The target is an EfeO-type cupredoxin-like domain-containing protein from Azospirillum.

Target sequence: MSAAASPTLAGDDPSFIIEFNDGTMSPQRLEVPADTRFELRLVNKGRTPAEFESLPLRKEKVLAPESESFMVIKGLDPGEYPFFDDFHPEAPPAVLVAK

Starting antibody Fv, with the heavy chain (HC) and light chain (LC) each numbered sequentially: VH: QVQLQQPGAELVKPGASVKLSCKASGYTSTDIYIHWVKQRPGHGLEWIGEIYLPKITTNYNEKIQKKATLTADKSSSTAFMQLSSLTSEDSAVYYCARGGARGYFDVWGAGTTVTVSS VL: DILLTQSPAILSVSPGERVSFSCRASQSIDDKLHWYQQRTNGSPRLLIKYVSYSLSGIPSRFSGSGSGTDFTLSINSVESEDIANYYCQQSLDMPLTFGSGTKLEIK

Predicted complex (target, then binder):
Amino acid sequence: MSAAASPTLAGDDPSFIIEFNDGTMSPQRLEVPADTRFELRLVNKGRTPAEFESLPLRKEKVLAPESESFMVIKGLDPGEYPFFDDFHPEAPPAVLVAK
Amino acid sequence: QVQLQQPGAELVKPGASVKLSCKASGYTSTDIYIHWVKQRPGHGLEWIGEIYLPKITTNYNEKIQKKATLTADKSSSTAFMQLSSLTSEDSAVYYCARGGARGYFDVWGAGTTVTVSS
Amino acid sequence: DILLTQSPAILSVSPGERVSFSCRASQSIDDKLHWYQQRTNGSPRLLIKYVSYSLSGIPSRFSGSGSGTDFTLSINSVESEDIANYYCQQSLDMPLTFGSGTKLEIK
């Protein structure tokens, strides 16, 4: 599995990592560039399914145990974009912060 | 956990309008999609539309004749569906449901039975 | 609109038998297929999202499989509480659509 550090993409898109682990999400607050396309890597280190779900982004990705995936986010207006793991609904939500 | 509260029944005359409510409660924030689904007796389920409460933005099923107008009151976490120009074909159970980001329905209200009778 | 065809309309089985519900989409919907149970006089209940991911509290006897256009919900040992209508639903594209349902009866 990939390390926690974000590798720089070949080409132009910056890349950021969100880790899931059986009801925890890290980081709880992730800064991303506003008005800029970027890649979001989703890593499930847990033994249960996890999910990146964000209603304001209208994005959702389910992650099998011990798996990873990615999505490309087109430029976001500046602001905060909450997300949560619907397989662990009692966990506190996290946030993407576009600046 | 989110719960959706709907009134049980409405009896209306043909040609009238009715406004159905769906109150979200529990650990809910205003960050919610509320969907409306129609079920006629002995029939399946038909998606009517959705409303995103934070922005009060709506999408409707364009396949069917528009009978519904969706609104919401963010301060009370309540969504509304007004059905207009009612006919006997509008007699149904109308459910509200919470949608995920991609439109599956993980929480459902108990439904409101609308009966249109002459 | 994406049509979902469920077959058969009625399944009659004995307690303890394995049963499978079929849902076929009119076009590929990737993994955007979800399954619901609705008991008589009840609201629909989401059983499985994204083909195979069971919701919390759903009995392990329920499972889902498939991809693209052909999807299956299975109950590996039917119990009397499973008497209900079962619906598939797609979320690839609007309008969101449901299948016509399959009624499960216990002999």
């Amino acid at each position: 599995m990939s390390a926690a550090a974000s590798p720089t993409l070949a080409g132009d898109d910056p890349s950021f990592i969100i880790e899931f682990n059986d009801g925890t999400m890290s980081p709880q607050r992730l800064e991303v560039p506003a008005d800029t396309r970027f890649e979001l890597r989703l890593v499930n280190k847990g033994r249960t399914p996890a999910e990146f779900e964000s209603l304001p982004l209208r994005k959702e990705k389910v992650l099998a145990p011990e798996s990873e995936s990615f999505m490309v986010i087109k430029g976001l207006d500046p602001g905060e974009y909450p997300f949560f793991d619907d397989f662990h609904p009692e966990a506190p939500p996290a946030v993407l912060v576009a600046k | 956990q989110v719960q959706l509260q709907q009134p049980g029944a409405e009896l209306v005359k043909p040609g009238a309008s009715v406004k159905l409510s769906c109150k979200a409660s529990g650990y809910t924030s205003t960050d919610i999609y509320i969907h409306w689904v129609k079920q006629r007796p002995g029939h399946g389920l038909e998606w009517i539309g959705e409303i995103y409460l934070p922005k009060i933005t709506t999408n409707y099923n364009e396949k069917i004749q528009k009978k519904a107008t969706l609104t919401a009151d963010k301060s009370s976490s309540t969504a509304f569906m007004q059905l207009s120009s009612l006919t006997s074909e509008d007699s149904a159970v109308y459910y509200c449901a919470r949608g995920g980001a991609r439109g599956y329905f993980d929480v459902w209200g108990a439904g409101t039975t609308v009966t249109v009778s002459s | 609109d994406i049509l979902l065809t469920q077959s058969p309309a009625i399944l009659s089985v004995s307690p303890g038998e394995r049963v499978s519900f079929s849902c076929r989409a009119s076009q590929s919907i990737d993994d955007k297929l979800h399954w619901y149970q609705q008991r008589t006089n009840g609201s629909p209940r989401l059983l499985i999202k994204y083909v195979s991911y069971s919701l919390s509290g759903i009995p392990s006897r329920f499972s889902g499989s498939g991809s693209g256009t052909d999807f299956t919900l299975s109950i590996n040992s039917v119990e009397s509480e499973d008497i209900a209508n079962y619906y598939c639903q797609q979320s690839l594209d609007m309008p969101l659509t449901f299948g016509s349902g399959t009624k499960l009866e216990i002999k």

All structures and effects of edits described here come from computational prediction, not measurement.

The first candidate combines HC D31R, HC G100N, LC Y53V and LC S54D, and is predicted to bind far worse than the starting design, which remains the template (the best design so far). In the template, HC Asp31 rests against target Leu55, and LC Tyr53 covers target Pro49, Val62 and Phe87. A valine may leave that hydrophobic patch exposed, but the candidate has no reliable bound structure, and no single edit can be blamed.

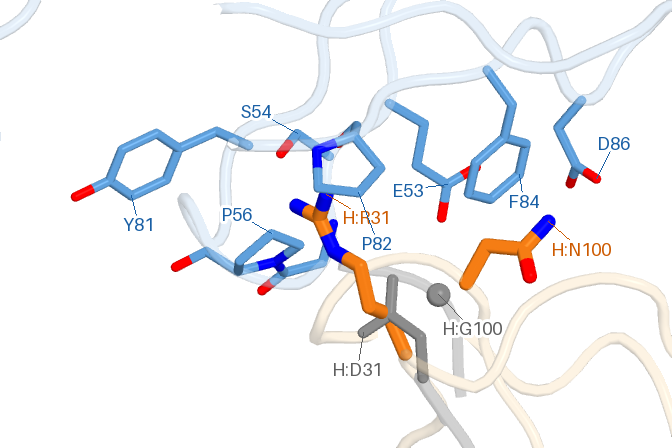
HC D31R and G100N, overlaid on the template's pose near target Glu53, Leu55 and Asp86, with old side chains gray, new ones orange and target residues blue. Dashes in these pictures mark polar contacts in a single prediction; only those that persist from model to model count as bonds in the text.

HC Y33W, H35Y and A101Y, together with LC Y50R, are computed to be strongly unfavorable. HC Ala101, in CDR-H3, normally nestles among target Glu53, Leu55, Arg58 and Glu60 while its backbone makes hydrogen bonds. Tyrosine may not fit there, although the accompanying edits and an uncertain binding mode leave the cause open.

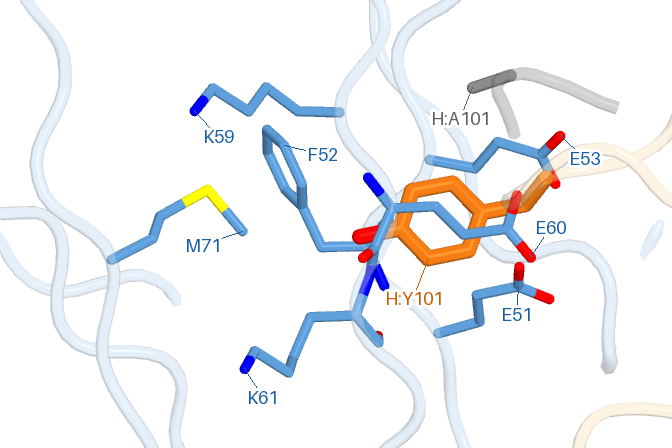
HC A101Y, overlaid on the template's pose near target Glu53, Lys59 and Glu60.

With HC E50Q alone, predicted binding is far worse. HC Glu50, in CDR-H2, forms a salt bridge with target Arg58. Glutamine has nearly the same shape but no charge, and the antibody can no longer be placed with confidence, which suggests that this charge pair is an anchor.

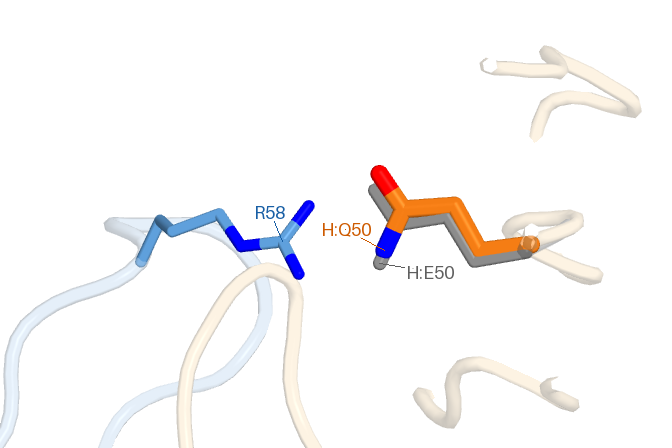
HC E50Q, overlaid on the template's pose beside target Arg58.

A candidate carrying HC D31Y, HC R102A, LC K49R and LC Y50G is predicted to bind much worse. In the template, the framework residue LC Lys49 pairs with target Glu51 and Asp86, HC Arg102 touches target Glu60, and LC Tyr50 lies against target Glu60 and Val62. Stripping two side chains and reshaping a third could disrupt this cluster, but no dependable structure shows how.

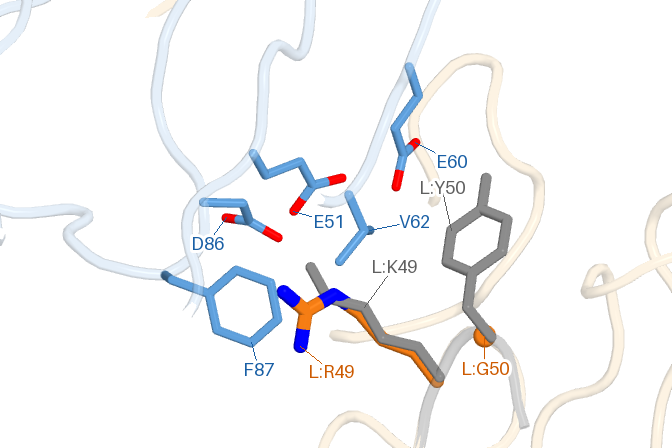
LC K49R and Y50G, overlaid on the template's pose near target Glu51, Glu60, Val62 and Asp86.

By itself, LC K49Y is computed to be highly unfavorable, and it yields no convincing complex. Tyrosine might preserve the lysine's contact with target Phe87, but it cannot replace the salt bridges to target Glu51 and Asp86. Positive charge is probably what this position contributes.

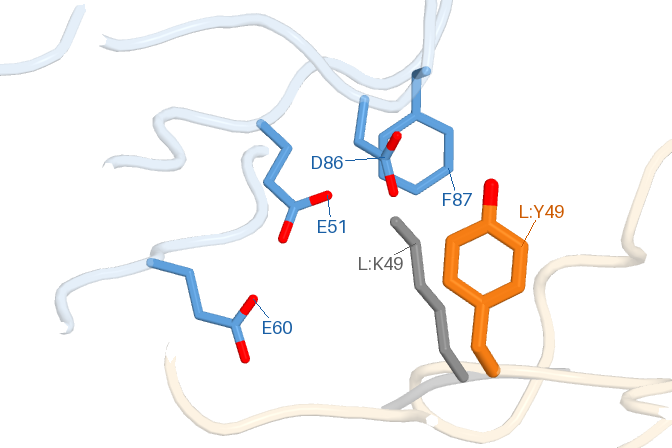
LC K49Y with target Glu51, Asp86 and Phe87.

The candidate with HC G100R is predicted to bind better and becomes the template. Glycine only grazes the target, whereas arginine lies along target Glu53 and Phe84 and forms a salt bridge with target Asp86. Reaching this acidic surface apparently outweighs the loss of a hydrogen bond between HC Tyr104 and target Glu53.

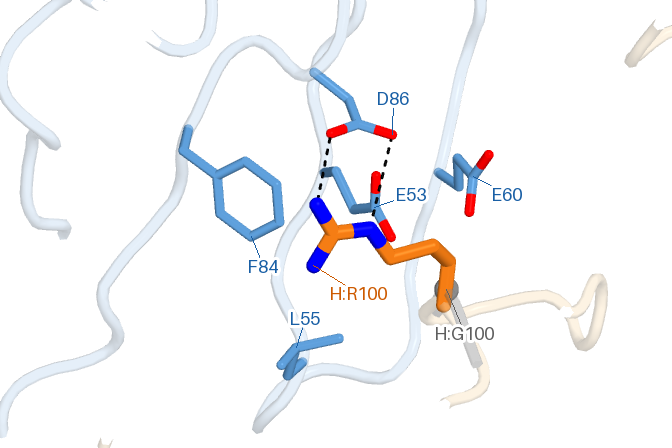
HC G100R with target Glu53, Phe84 and Asp86.

HC I56E leaves predicted binding about the same and is not kept. Neither isoleucine nor glutamate makes a lasting contact from this CDR-H2 position, which may be why so different a side chain is tolerated.

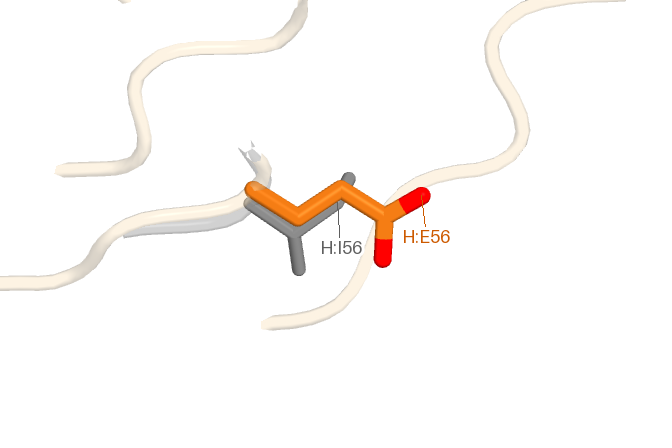
HC I56E, with no target residue close enough to be drawn.

For HC Y33D, the prediction is far worse binding. HC Tyr33, in CDR-H1, hydrogen-bonds to the backbone of target Leu55 and leans on both that residue and target Arg58. Aspartate gives no trustworthy pose, despite the nearby arginine. A short, charged side chain may be costly to bury beside the leucine.

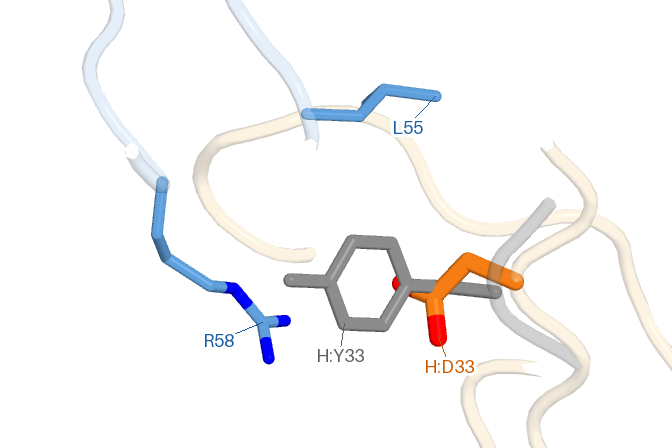
HC Y33D, overlaid on the template's pose near target Leu55 and Arg58.

Together, HC R102K and Y104R are computed to be strongly favorable, and both enter the template. HC Tyr104 offers hydrogen bonds to target Glu51, Glu60 and Asp86; arginine turns these into salt bridges and also pairs with target Glu53. HC Lys102 stays against target Glu60, trading a backbone hydrogen bond with it for a bond to the backbone of target Arg58. A cation amid the carboxylates is a plausible source of the gain, though neither edit is tested alone.

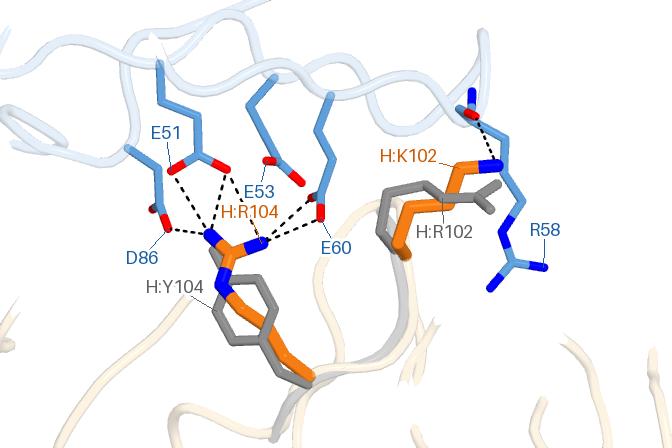
HC Y104R and R102K with target Glu51, Glu53, Arg58, Glu60 and Asp86.

HC Y33Q is computed to be roughly neutral, so the template keeps its tyrosine. Glutamine only brushes target Leu55 and Arg58, and CDR-H3 loses hydrogen bonds to the latter. New contacts, including HC Asp31 with target Pro82 and LC Tyr50 with target Glu51, may compensate. The aromatic ring appears dispensable in this template.

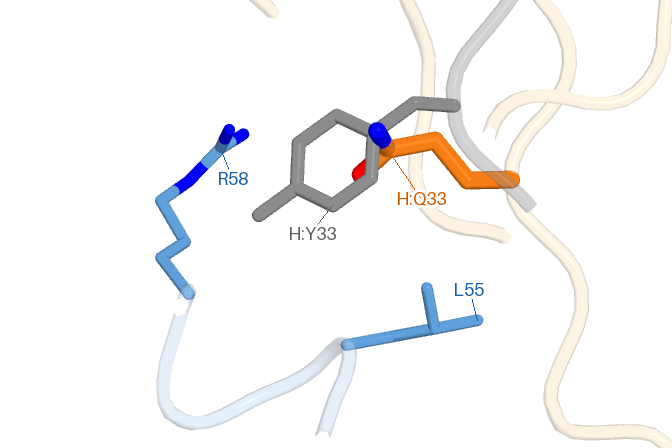
HC Y33Q with target Leu55 and Arg58.

Predicted binding is also little changed by HC R100A, which is not carried forward. Alanine gives up the salt bridge to target Asp86 and the contact with target Phe84. HC Arg104 now serves the same acidic patch and may make the charge redundant. Alternatively, part of the earlier gain may come simply from replacing a flexible glycine.

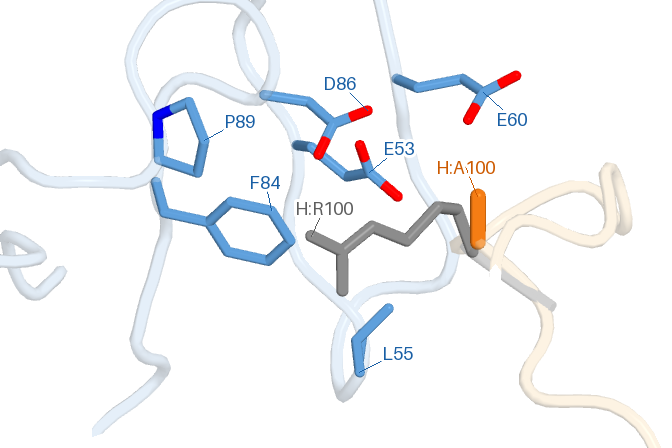
HC R100A with target Glu53, Phe84 and Asp86.

The HC T30N candidate is predicted to bind about as well as the template, which stays unchanged. Neither side chain engages the target steadily, and the contacts elsewhere hold.

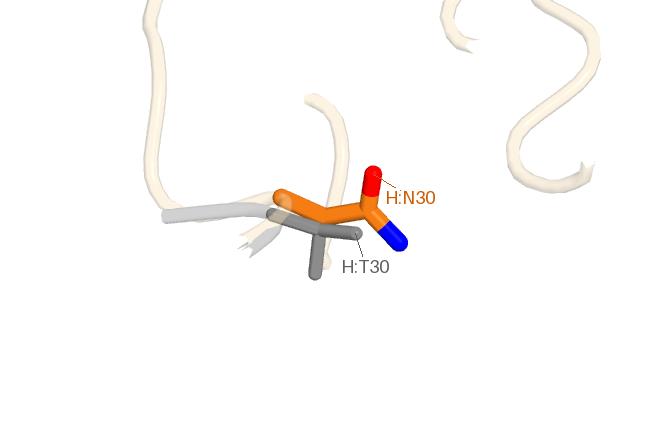
HC T30N, with no target residue near enough to show.

HC Y33A is computed to be unfavorable. Alanine loses the hydrogen bond and most of the packing at target Leu55, along with the contact to target Arg58, and HC Asp31 also slips off the leucine. Taken with the glutamine and aspartate results, this suggests that the position suits an uncharged side chain of some length.

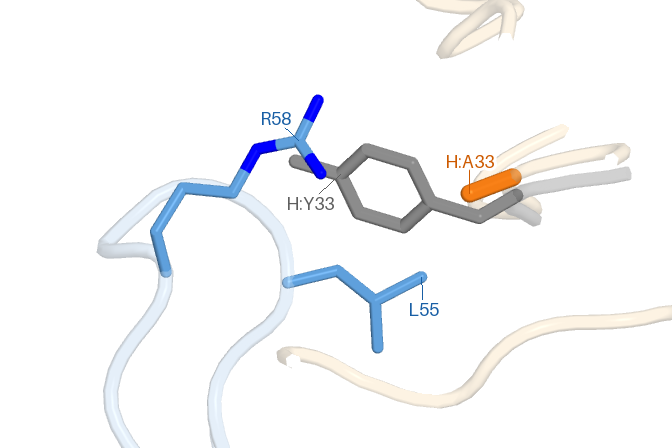
HC Y33A with target Leu55 and Arg58.

With LC Y50K, computed binding is essentially level, and the tyrosine stays. Lysine forms salt bridges with target Glu51 and Glu60, where tyrosine hydrogen-bonds to the latter, and it still touches target Val62. Meanwhile, HC Arg100 loses its contact with target Glu53. The new charge pairs may only just repay the lost packing and the cost of shedding water.

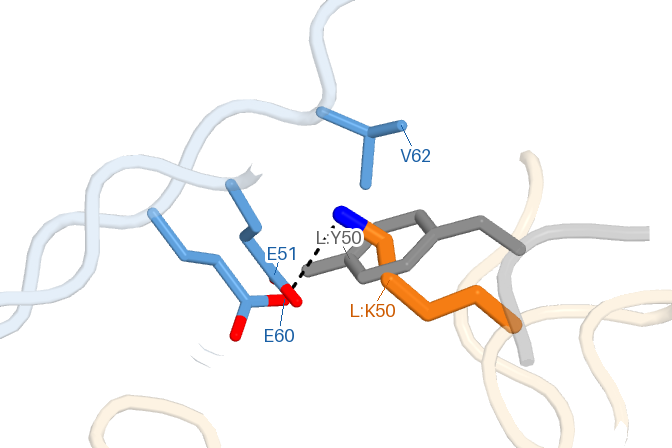
LC Y50K with target Glu51, Glu60 and Val62.

The combination of HC I32L, HC K102R, LC S91T and LC L92D is predicted to bind better and becomes the template. The restored HC Arg102 keeps the lysine's bond to the backbone of target Arg58, and its own backbone bonds to target Glu60, as does that of HC Ala101. HC Tyr33 gains a hydrogen bond to target Arg58, while the HC Arg104 salt bridge to target Glu53 and the HC Tyr52 contact with target Leu55 disappear. HC residue 32 still only skims the target, and neither LC position contacts it steadily, so any effect of theirs is probably indirect. The gain cannot be assigned to one edit.

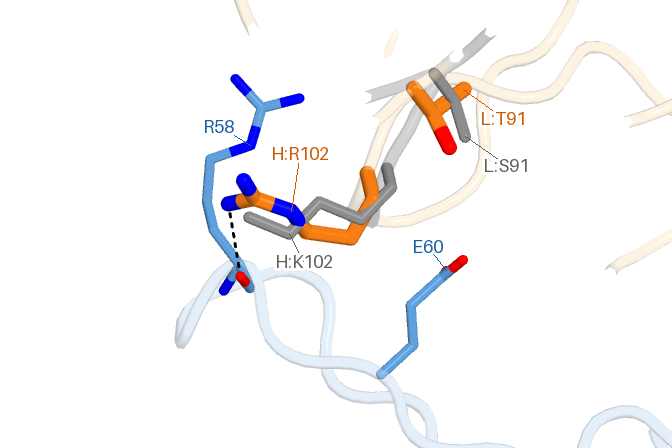
HC K102R and LC S91T with target Arg58 and Glu60.

This last candidate is the best overall and is predicted to bind far better than the start, with a confidently modelled interface. Its net edits are HC I32L, G100R and Y104R, plus LC S91T and L92D.

Final design: VH: QVQLQQPGAELVKPGASVKLSCKASGYTSTDLYIHWVKQRPGHGLEWIGEIYLPKITTNYNEKIQKKATLTADKSSSTAFMQLSSLTSEDSAVYYCARGRARGRFDVWGAGTTVTVSS VL: DILLTQSPAILSVSPGERVSFSCRASQSIDDKLHWYQQRTNGSPRLLIKYVSYSLSGIPSRFSGSGSGTDFTLSINSVESEDIANYYCQQTDDMPLTFGSGTKLEIK

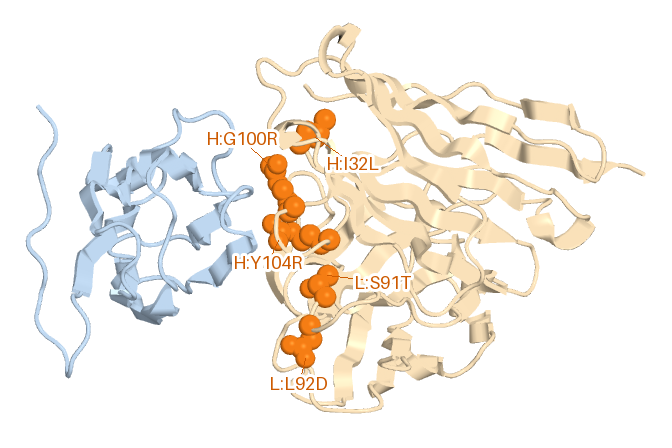
The whole final complex, with the target pale blue, the binder pale orange and side chains that differ from the start as orange spheres.

The predictions favor a binder that meets the target's acidic patch (Glu51, Glu53, Glu60 and Asp86) with well-placed positive charge, chiefly LC Lys49 and HC Arg104. With those present, further cations add little: alanine does about as well as arginine at HC 100, and tyrosine as well as lysine at LC 50. Target Arg58 calls for the opposite charge, supplied by HC Glu50.

Around these charge pairs, the favored design keeps a small HC Ala101 and a long, basic HC Arg102, both with backbones close enough to hydrogen-bond to the target, and an aromatic LC Tyr53 over target Pro49, Val62 and Phe87, though none of these is tested singly. HC 33 does best with a sizeable, neutral, polar residue such as tyrosine or glutamine. The predictions argue against removing the charge at HC 50 or LC 49, placing alanine or aspartate at HC 33, and replacing several established contact residues across both chains at once.